# Substitutions in a minibinder against bacterial ribosomal protein uS9

Target, small ribosomal subunit protein uS9: MATIQTIGRRKTSIARVTLTEGNGEVIINGVDGKEYFPILIQQAKLNRPFQLTETEGKFDVVALVDGGGITGQVEALRLGIARALVEADPEHKPKLKAENLMTRDPRAVERKKFGRKKARKRYQFSKR

Starting binder, 63 residues: GEEEEEEELEEVVAEAEEYVGSPLENVTLDVEYEDDQTVYTFRFPNGNVLIIIVEHDDEEEEQ

The predicted pose of the binder on its target:
């Protein structure tokens, strides 16, 4: 299976998430995910994308986070996991979108719905 | 504007090149522009996918 990596960037923070098929192991900044985020609410937030897609225990997560607060890091990681799960199986998208896990800011989703149309571009890199 | 978009794209491409360890070759990049973020999806010929998300709601950047 292909490896999917998600990198979230902000001016003062970054979250890099690598998703691979595995046994449900979570490593954050080189430590076990439960040690990095010992509060159960934070652990539940990170697990939510897997719960919604019924993929608990099927993927390993390796993440690097820097900057921001703990809550912001949890949300950035959750976003990265959600985006990677959609790339692994497009059928995950409706389940994740229903809880706004496809964006970090729920208000941004509502603005897109009413005031801003999406723009897309595709680039092809075929140079040697 | 257009210059900001080019600068961001160059940074994202550089990160993707760091990911593969070489210049991009036979890679498709899909860019989705959202209000608060831009999502860059690189699809590699070996089936690997790299998703880079750049968030743009940094109203506090001057602080």
């Amino acid at each position: 299976m292909a490896t999917i990596q998600t990198i979230g960037r902000r001016k003062t923070s970054i979250a890099r998430v690598t998703l691979t098929e595995g046994n449900g192991e979570v490593i954050i900044n080189g430590v076990d995910g439960k040690e990095y985020f010992p509060i159960l609410i934070q652990q539940a937030k990170l697990n939510r994308p897997f719960q919604l897609t019924e993929t608990e225990g099927k993927f390993d997560v390796v993440a690097l986070v820097d900057g921001g607060g703990i809550t912001g890091q949890v949300e950035a990681l959750r976003l990265g996991i959600a985006r990677a799960l959609v790339e692994a199986d497009p059928e995950h998208k409706p389940k994740l979108k229903a809880e706004n896990l496809m964006t970090r800011d729920p208000r941004a989703v509502e603005r897109k719905k009413f005031g801003r149309k999406k723009a897309r571009k595709r680039y092809q890199f075929s140079k040697r | 504007g257009e210059e900001e978009e080019e600068e961001e794209l160059e940074e994202v491409v550089a990160e993707a090149e760091e990911y593969v360890g070489s210049p991009l070759e036979n890679v498709t990049l899909d860019v989705e522009y959202e209000d608060d973020q831009t999502v860059y999806t690189f699809r590699f010929p070996n089936g690997n996918v790299l998703i880079i998300i750049v968030e743009h709601d940094d109203e506090e950047e001057e602080q």

The site had two main parts. Binder strand 3 paired with the target strand from Thr3 to Arg9, beside a target helix carrying Leu79, Arg83 and Glu87. Binder strand 1 paired with the target's basic tail from Ala119 to Phe125, and binder helix 1 reached both parts.

All structures and outcomes were computed predictions, untested by experiment. Each mutant was compared with the parent, the best design up to that point, and every substitution was in the binder.

## p.Gln37Arg

In strand 2, p.Gln37Arg was expected to reduce affinity and was dropped. Gln37 had lain at the edge of a target patch that included Arg83 and Arg104. Another positive charge may have been repelled there, but the mutant could not be placed reliably.

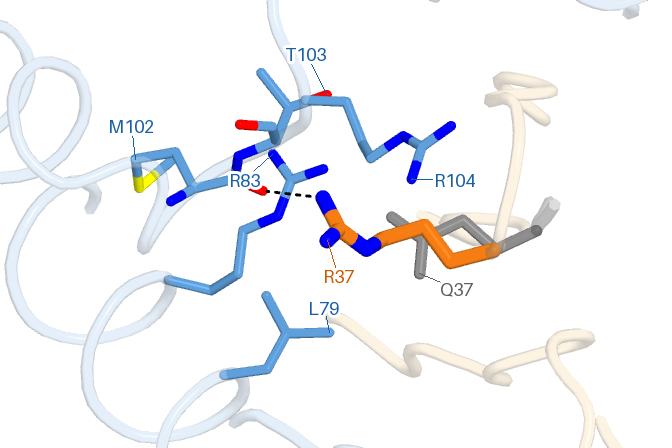
The p.Gln37Arg site, with the old side chain gray, the new one orange and target residues, including Arg83 and Arg104, blue. Only one of the repeated predictions is pictured each time, with dashes for its possible hydrogen bonds; the text follows the consensus of the predictions, so the two can differ.

## p.Val27Tyr, p.Ile51Trp and p.Ile52Phe

Together, p.Val27Tyr, p.Ile51Trp and p.Ile52Phe lowered predicted affinity and were discarded. Val27 had rested against target Phe125, Ile51 against target Thr6, Arg83 and Glu87, and Ile52 against target Ile7. No dependable complex emerged, perhaps because the larger rings crowded the paired strands.

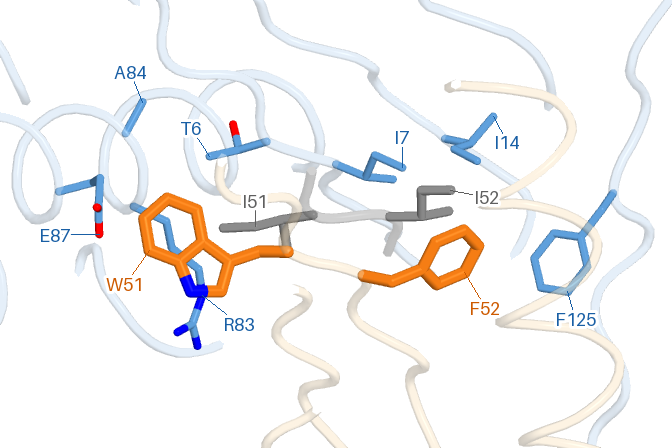
Substitutions p.Ile51Trp and p.Ile52Phe with target Thr6, Ile7, Arg83 and Glu87.

## p.Tyr33Trp

Expected affinity was about the same with p.Tyr33Trp, so the parent stayed. This strand 1 residue kept its contacts with target Ala119 and Lys121, and the larger ring also reached target Arg116 and Arg120. Binder Asp35 lost its salt bridge to target Arg116, possibly offsetting the gain.

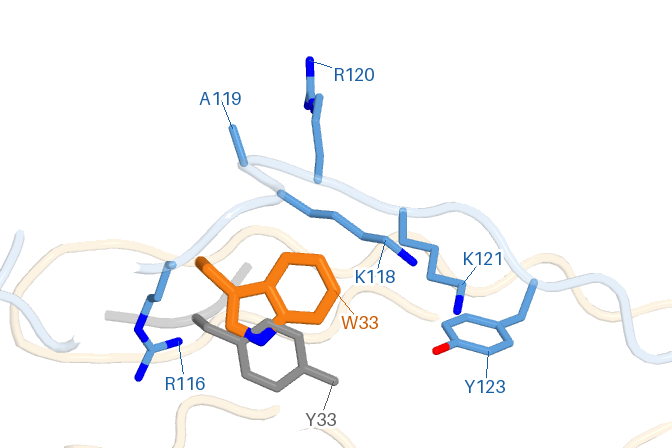
Substitution p.Tyr33Trp beside target Arg116, Ala119, Arg120 and Lys121.

## p.Glu25Ile and p.Glu34Asp

The pair p.Glu25Ile and p.Glu34Asp left predicted affinity essentially unchanged and was not kept. Loop position 25 only grazed the target with either side chain. In strand 1, the shorter Asp34 preserved the salt bridge to target Arg83, suggesting that either acid could serve.

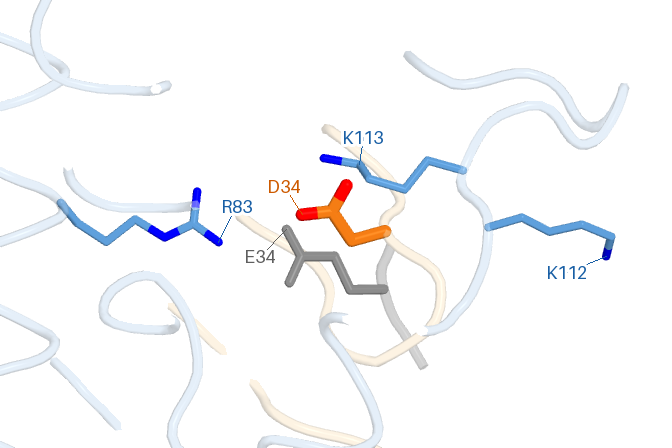
Substitution p.Glu34Asp with target Arg83, Lys112 and Lys113.

## p.Asp35Pro and p.Val54Asn

Combining p.Asp35Pro with p.Val54Asn was expected to enhance affinity, and this mutant became the parent. Loop residue 35 gave up its salt bridge to target Arg116 and lay against target Val109 and Lys112, while neighboring Asp36 gained a hydrogen bond to target Thr103. In strand 3, Asn54 hydrogen-bonded to target Arg9, which valine had scarcely reached. A stiffer loop, the new amide or both could have helped.

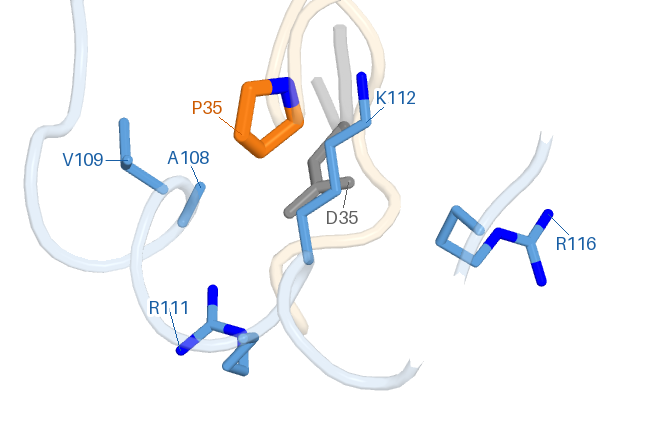
Substitution p.Asp35Pro near target Val109, Lys112 and Arg116.

## p.Glu15Phe and p.Asp36Tyr

With p.Glu15Phe and p.Asp36Tyr, expected affinity held level, and the parent was retained. Helix position 15 exchanged salt bridges to target Arg9 and Arg16 for packing against target Ile7, Arg9 and Ile14. Tyr36 touched target Thr103 but lacked aspartate's hydrogen bond. Added packing and lost polar contacts may have cancelled.

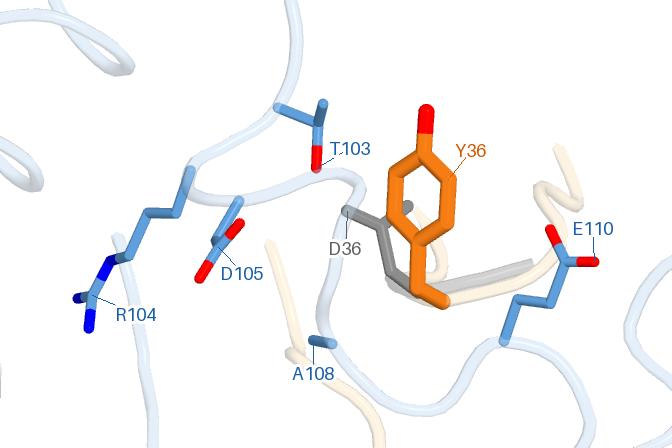
Substitution p.Asp36Tyr beside target Thr103, Arg104 and Asp105.

## p.Pro35Lys, p.Leu50Phe and p.Glu60Leu

The set p.Pro35Lys, p.Leu50Phe and p.Glu60Leu was expected to reduce affinity sharply and was rejected. Pro35 had contacted target Val109 and Lys112, Leu50 had covered target Gln5 and Ile7, and Glu60 had lacked a stable partner. Lysine may have suited the basic surroundings poorly, but without a trustworthy model the cause remained open.

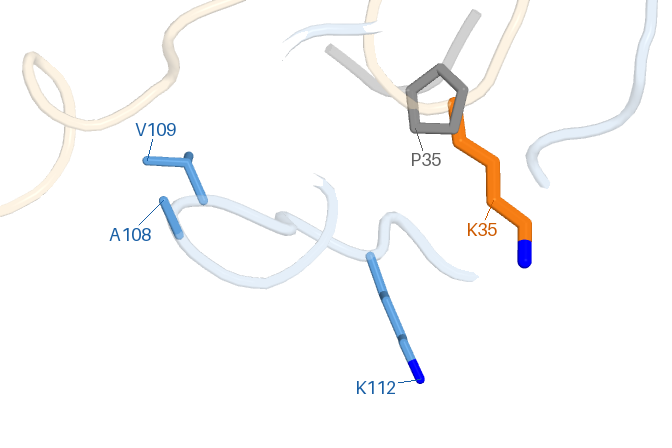
Substitution p.Pro35Lys with target Ala108, Val109 and Lys112.

## p.Glu5Arg, p.Glu15Phe and p.Leu29Ala

Predicted affinity rose with p.Glu5Arg, p.Glu15Phe and p.Leu29Ala, and all were carried forward. Arg5 only brushed the target's tail, while Phe15 again replaced salt bridges with packing against target Ile7, Arg9 and Ile14. Ala29 kept the backbone bond to target Tyr123 but lost leucine's packing against it. Binder Glu2 also gained a salt bridge to target Lys121. No substitution could be credited alone.

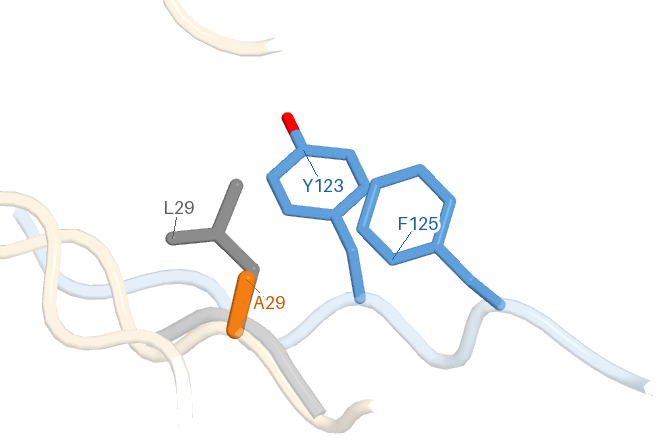
Substitution p.Leu29Ala beside target Tyr123 and Phe125.

## p.Val27Ile, p.Ile51Gln and p.His56Trp

The mutant carrying p.Val27Ile, p.Ile51Gln and p.His56Trp had lower expected affinity and was set aside. Ile27 added packing against target Phe125, Gln51 traded contact with target Arg83 for a hydrogen bond to target Glu87, and Trp56 reached target Lys112. Losing a hydrophobic, strand-favoring residue at 51 may have outweighed these gains, though contacts elsewhere also disappeared.

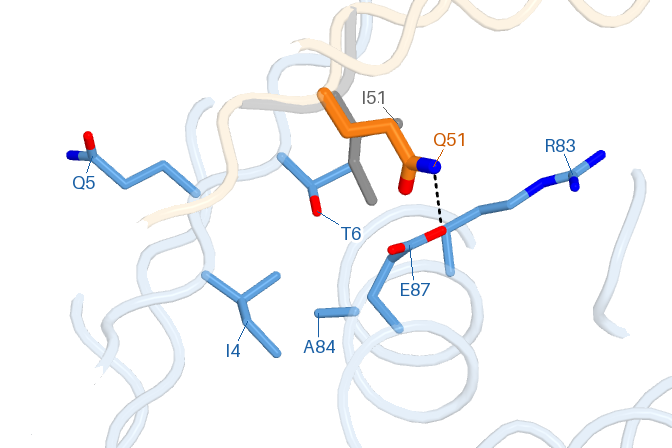
Substitution p.Ile51Gln among target Thr6, Arg83 and Glu87.

## p.Phe15Leu, p.Ala29Leu and p.Glu55Leu

A large fall in predicted affinity followed p.Phe15Leu, p.Ala29Leu and p.Glu55Leu, and none was kept. The binding arrangement became uncertain. Leu29 had been tolerated earlier, which pointed tentatively to the others: leucine offered neither Phe15's broad ring over target Ile7 and Ile14 nor Glu55's charge for target Arg104.

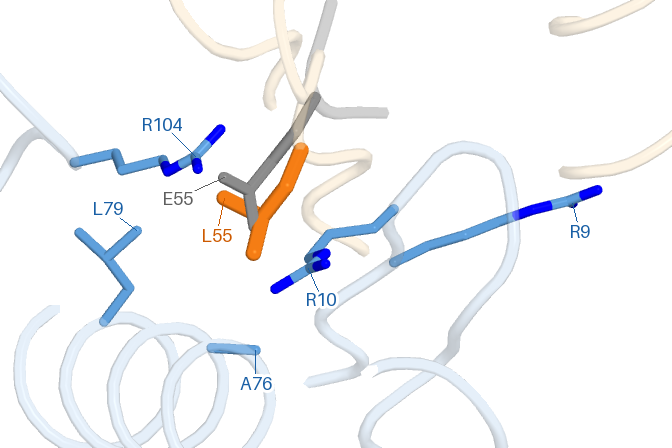
Substitution p.Glu55Leu with target Arg9, Arg10 and Arg104.

## p.Thr41Arg and p.Glu55Gln

Introducing p.Thr41Arg and p.Glu55Gln was expected to reduce affinity, so the parent stood. In strand 2, Arg41 formed a new salt bridge to target Glu87. Gln55 kept the backbone bond to target Arg9 but lost the salt bridge to target Arg104, again hinting that charge mattered at 55.

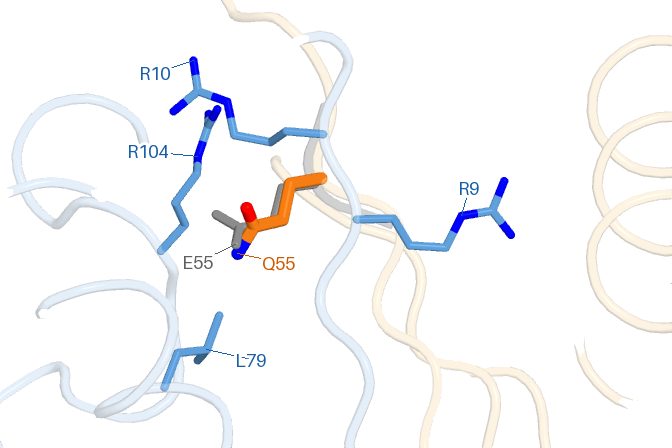
Substitution p.Glu55Gln near target Arg9, Arg10 and Arg104.

## p.Tyr19Thr

On its own, p.Tyr19Thr was expected to enhance affinity, and it entered the parent. Tyr19, in helix 1, had hydrogen-bonded to target Gln5 and leaned on target Ile7 and Arg16. Threonine hardly reached them, while binder Asp57 gained contact with target Arg10. The contacts did not readily explain the improvement.

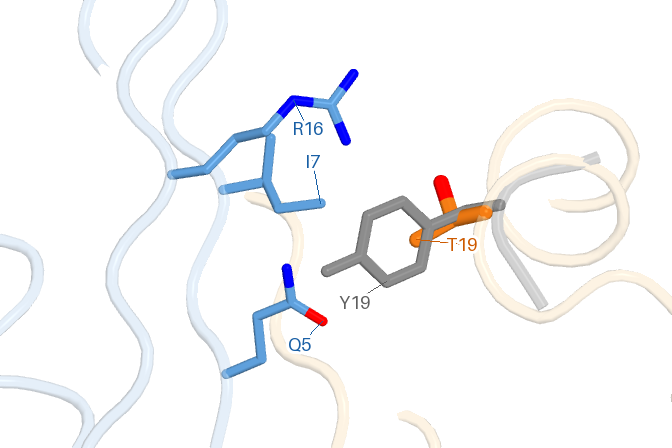
Substitution p.Tyr19Thr with target Gln5, Ile7 and Arg16.

## p.Glu2Pro and p.Phe42Tyr

The substitutions p.Glu2Pro and p.Phe42Tyr enhanced predicted affinity and were both retained. Position 2 lost its salt bridge to target Lys121, but Tyr42 in strand 2 settled against target Phe125, which phenylalanine had only skimmed. Binder Ala29 also gained packing with target Tyr123. Better coverage of these rings was a plausible cause.

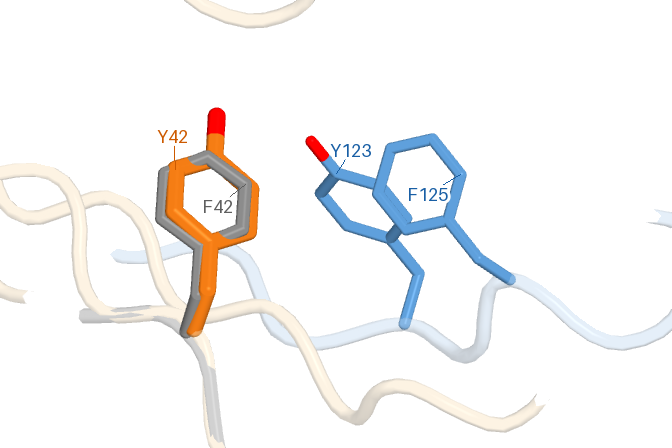
Substitution p.Phe42Tyr beside target Tyr123 and Phe125.

## p.Tyr40Asn

In strand 2, p.Tyr40Asn was expected to reduce affinity greatly and was dropped. Tyr40 had made no lasting target contact, and Asn40 merely approached target Tyr123. Binder Ile52 lost contact with target Arg9, which seemed too little to explain the result. The tyrosine may have supported the binder's own fold.

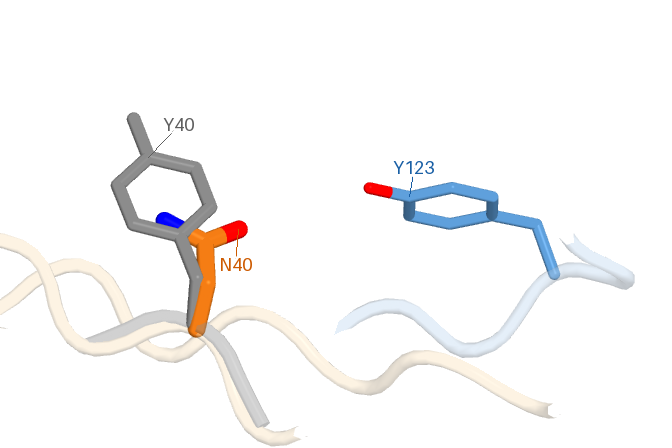
Substitution p.Tyr40Asn with target Tyr123.

## p.Val12Thr and p.Glu32Asp

Expected affinity improved with p.Val12Thr and p.Glu32Asp, giving a new parent. In helix 1, threonine supplied a hydroxyl within a valine-like shape and turned a marginal contact with target Arg9 into a hydrogen bond. Asp32, in strand 1, kept the salt bridge to target Arg120 and added packing against it. Either could have contributed.

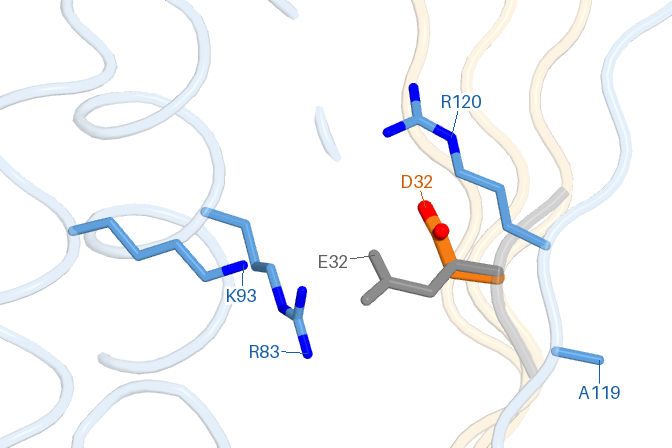
Substitution p.Glu32Asp near target Ala119 and Arg120.

## p.Phe15Gln and p.Arg43Pro

Pairing p.Phe15Gln with p.Arg43Pro cut predicted affinity steeply, and both were discarded. Gln15 retained contact with target Ile7 but not target Arg9 or Ile14. Pro43 lost the salt bridge to target Glu87 and, lacking a backbone amide hydrogen, may also have disturbed strand 2.

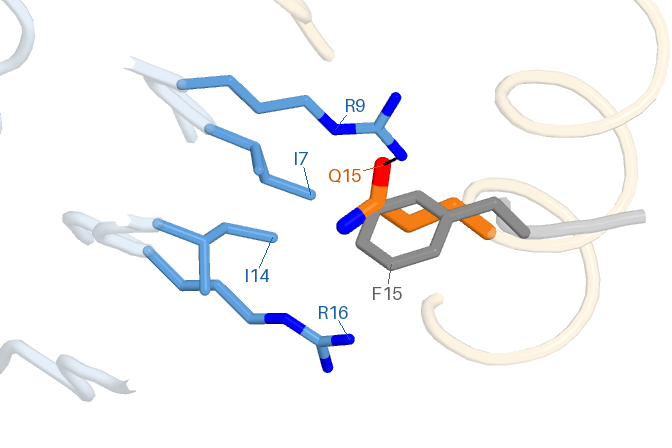
Substitution p.Phe15Gln with target Ile7, Arg9 and Ile14.

## p.Glu25Tyr and p.Tyr33Phe

Jointly, p.Glu25Tyr and p.Tyr33Phe were expected to reduce affinity and were not adopted. Position 25 still touched target Lys127, and position 33 still met target Ala119 and Lys121, although binder Ala29 lost packing with target Tyr123. The contacts explained little; removing an acid near the basic tail might have mattered.

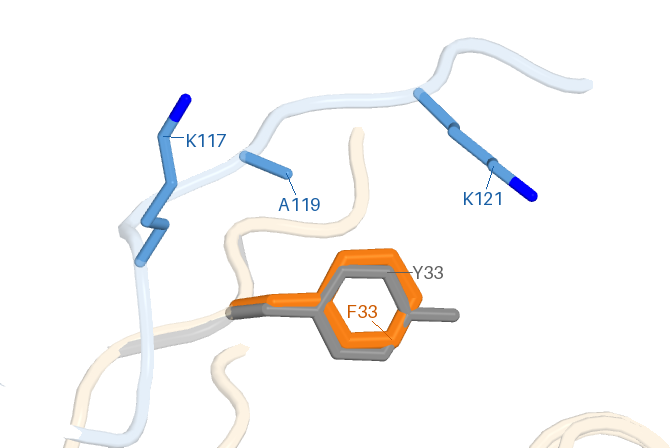
Substitution p.Tyr33Phe beside target Lys117, Ala119 and Lys121.

## p.Leu24Ala and p.Asp30Pro

With p.Leu24Ala and p.Asp30Pro, expected affinity was much lower, and the parent remained. Loop residue 24 lost its contact with target Phe125, residue 30 lost its salt bridge to target Arg122, and the binder shifted on the target. Proline may have distorted strand 1 where it paired with the tail.

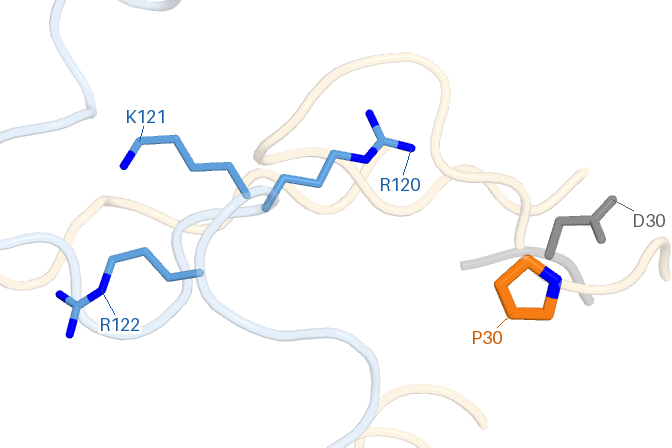
Substitution p.Asp30Pro with target Arg120, Lys121 and Arg122.

## p.Asn54Val

The reversion p.Asn54Val was expected to reduce affinity severely and was rejected. Valine could not replace asparagine's hydrogen bond to target Arg9, and binder Thr12 lost its bond to the same arginine. Some packing with target Tyr123 and Phe125 also vanished. This isolated the value of Asn54, which had arrived together with Pro35.

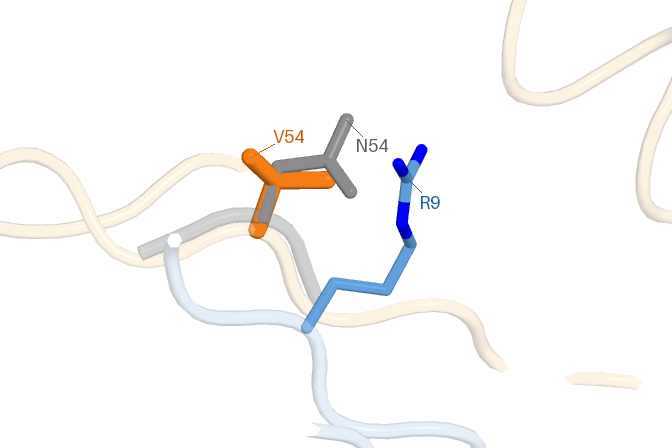
Substitution p.Asn54Val beside target Arg9.

## The resulting design and what the predictions favored

The best design overall came from the p.Val12Thr and p.Glu32Asp mutant: GPEEREEELEETVAFAEETVGSPLENVTADVDYEPDQTVYTYRFPNGNVLIIINEHDDEEEEQ

It also carried p.Glu2Pro, p.Glu5Arg, p.Glu15Phe, p.Tyr19Thr, p.Leu29Ala, p.Asp35Pro, p.Phe42Tyr and p.Val54Asn. Its interface was modelled with confidence, and its predicted affinity was far above that of the starting binder.

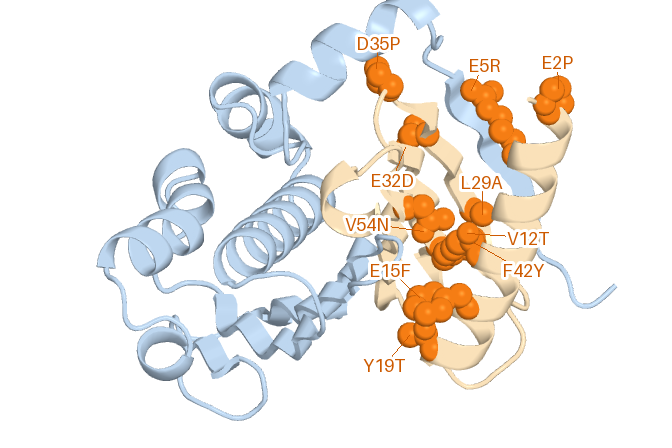
The whole final complex, with the target pale blue, the binder pale orange and side chains that differ from the start as orange spheres.

The predictions favored a binder that paired backbones with both target segments, through residues 26 to 33 and 49 to 55. Aliphatic Val49, Leu50, Ile51 and Ile53 covered the target's N-terminal strand and adjacent helix. Target Arg9 was best served by small hydrogen-bonding partners, most clearly Asn54 and probably Thr12, with aromatic Phe15 alongside and threonine preferred to tyrosine at 19.

Along the tail, the models favored hydrophobic or aromatic cover for target Tyr123 and Phe125, supplied by binder Leu9, Val13, Leu24, Val27, Ala29, Val31 and Tyr42. Acids at binder positions 30, 32, 34 and 55 matched target Arg122, Arg120, Arg83 and Arg104, respectively.

The clearest substitutions to avoid were valine at 54, arginine at 37 and asparagine at 40, even though Tyr40 had no steady target partner. On the weaker evidence of combined substitutions, the predictions also disfavored proline within the strands, a bulky or polar residue at 51 and loss of the charge at 55.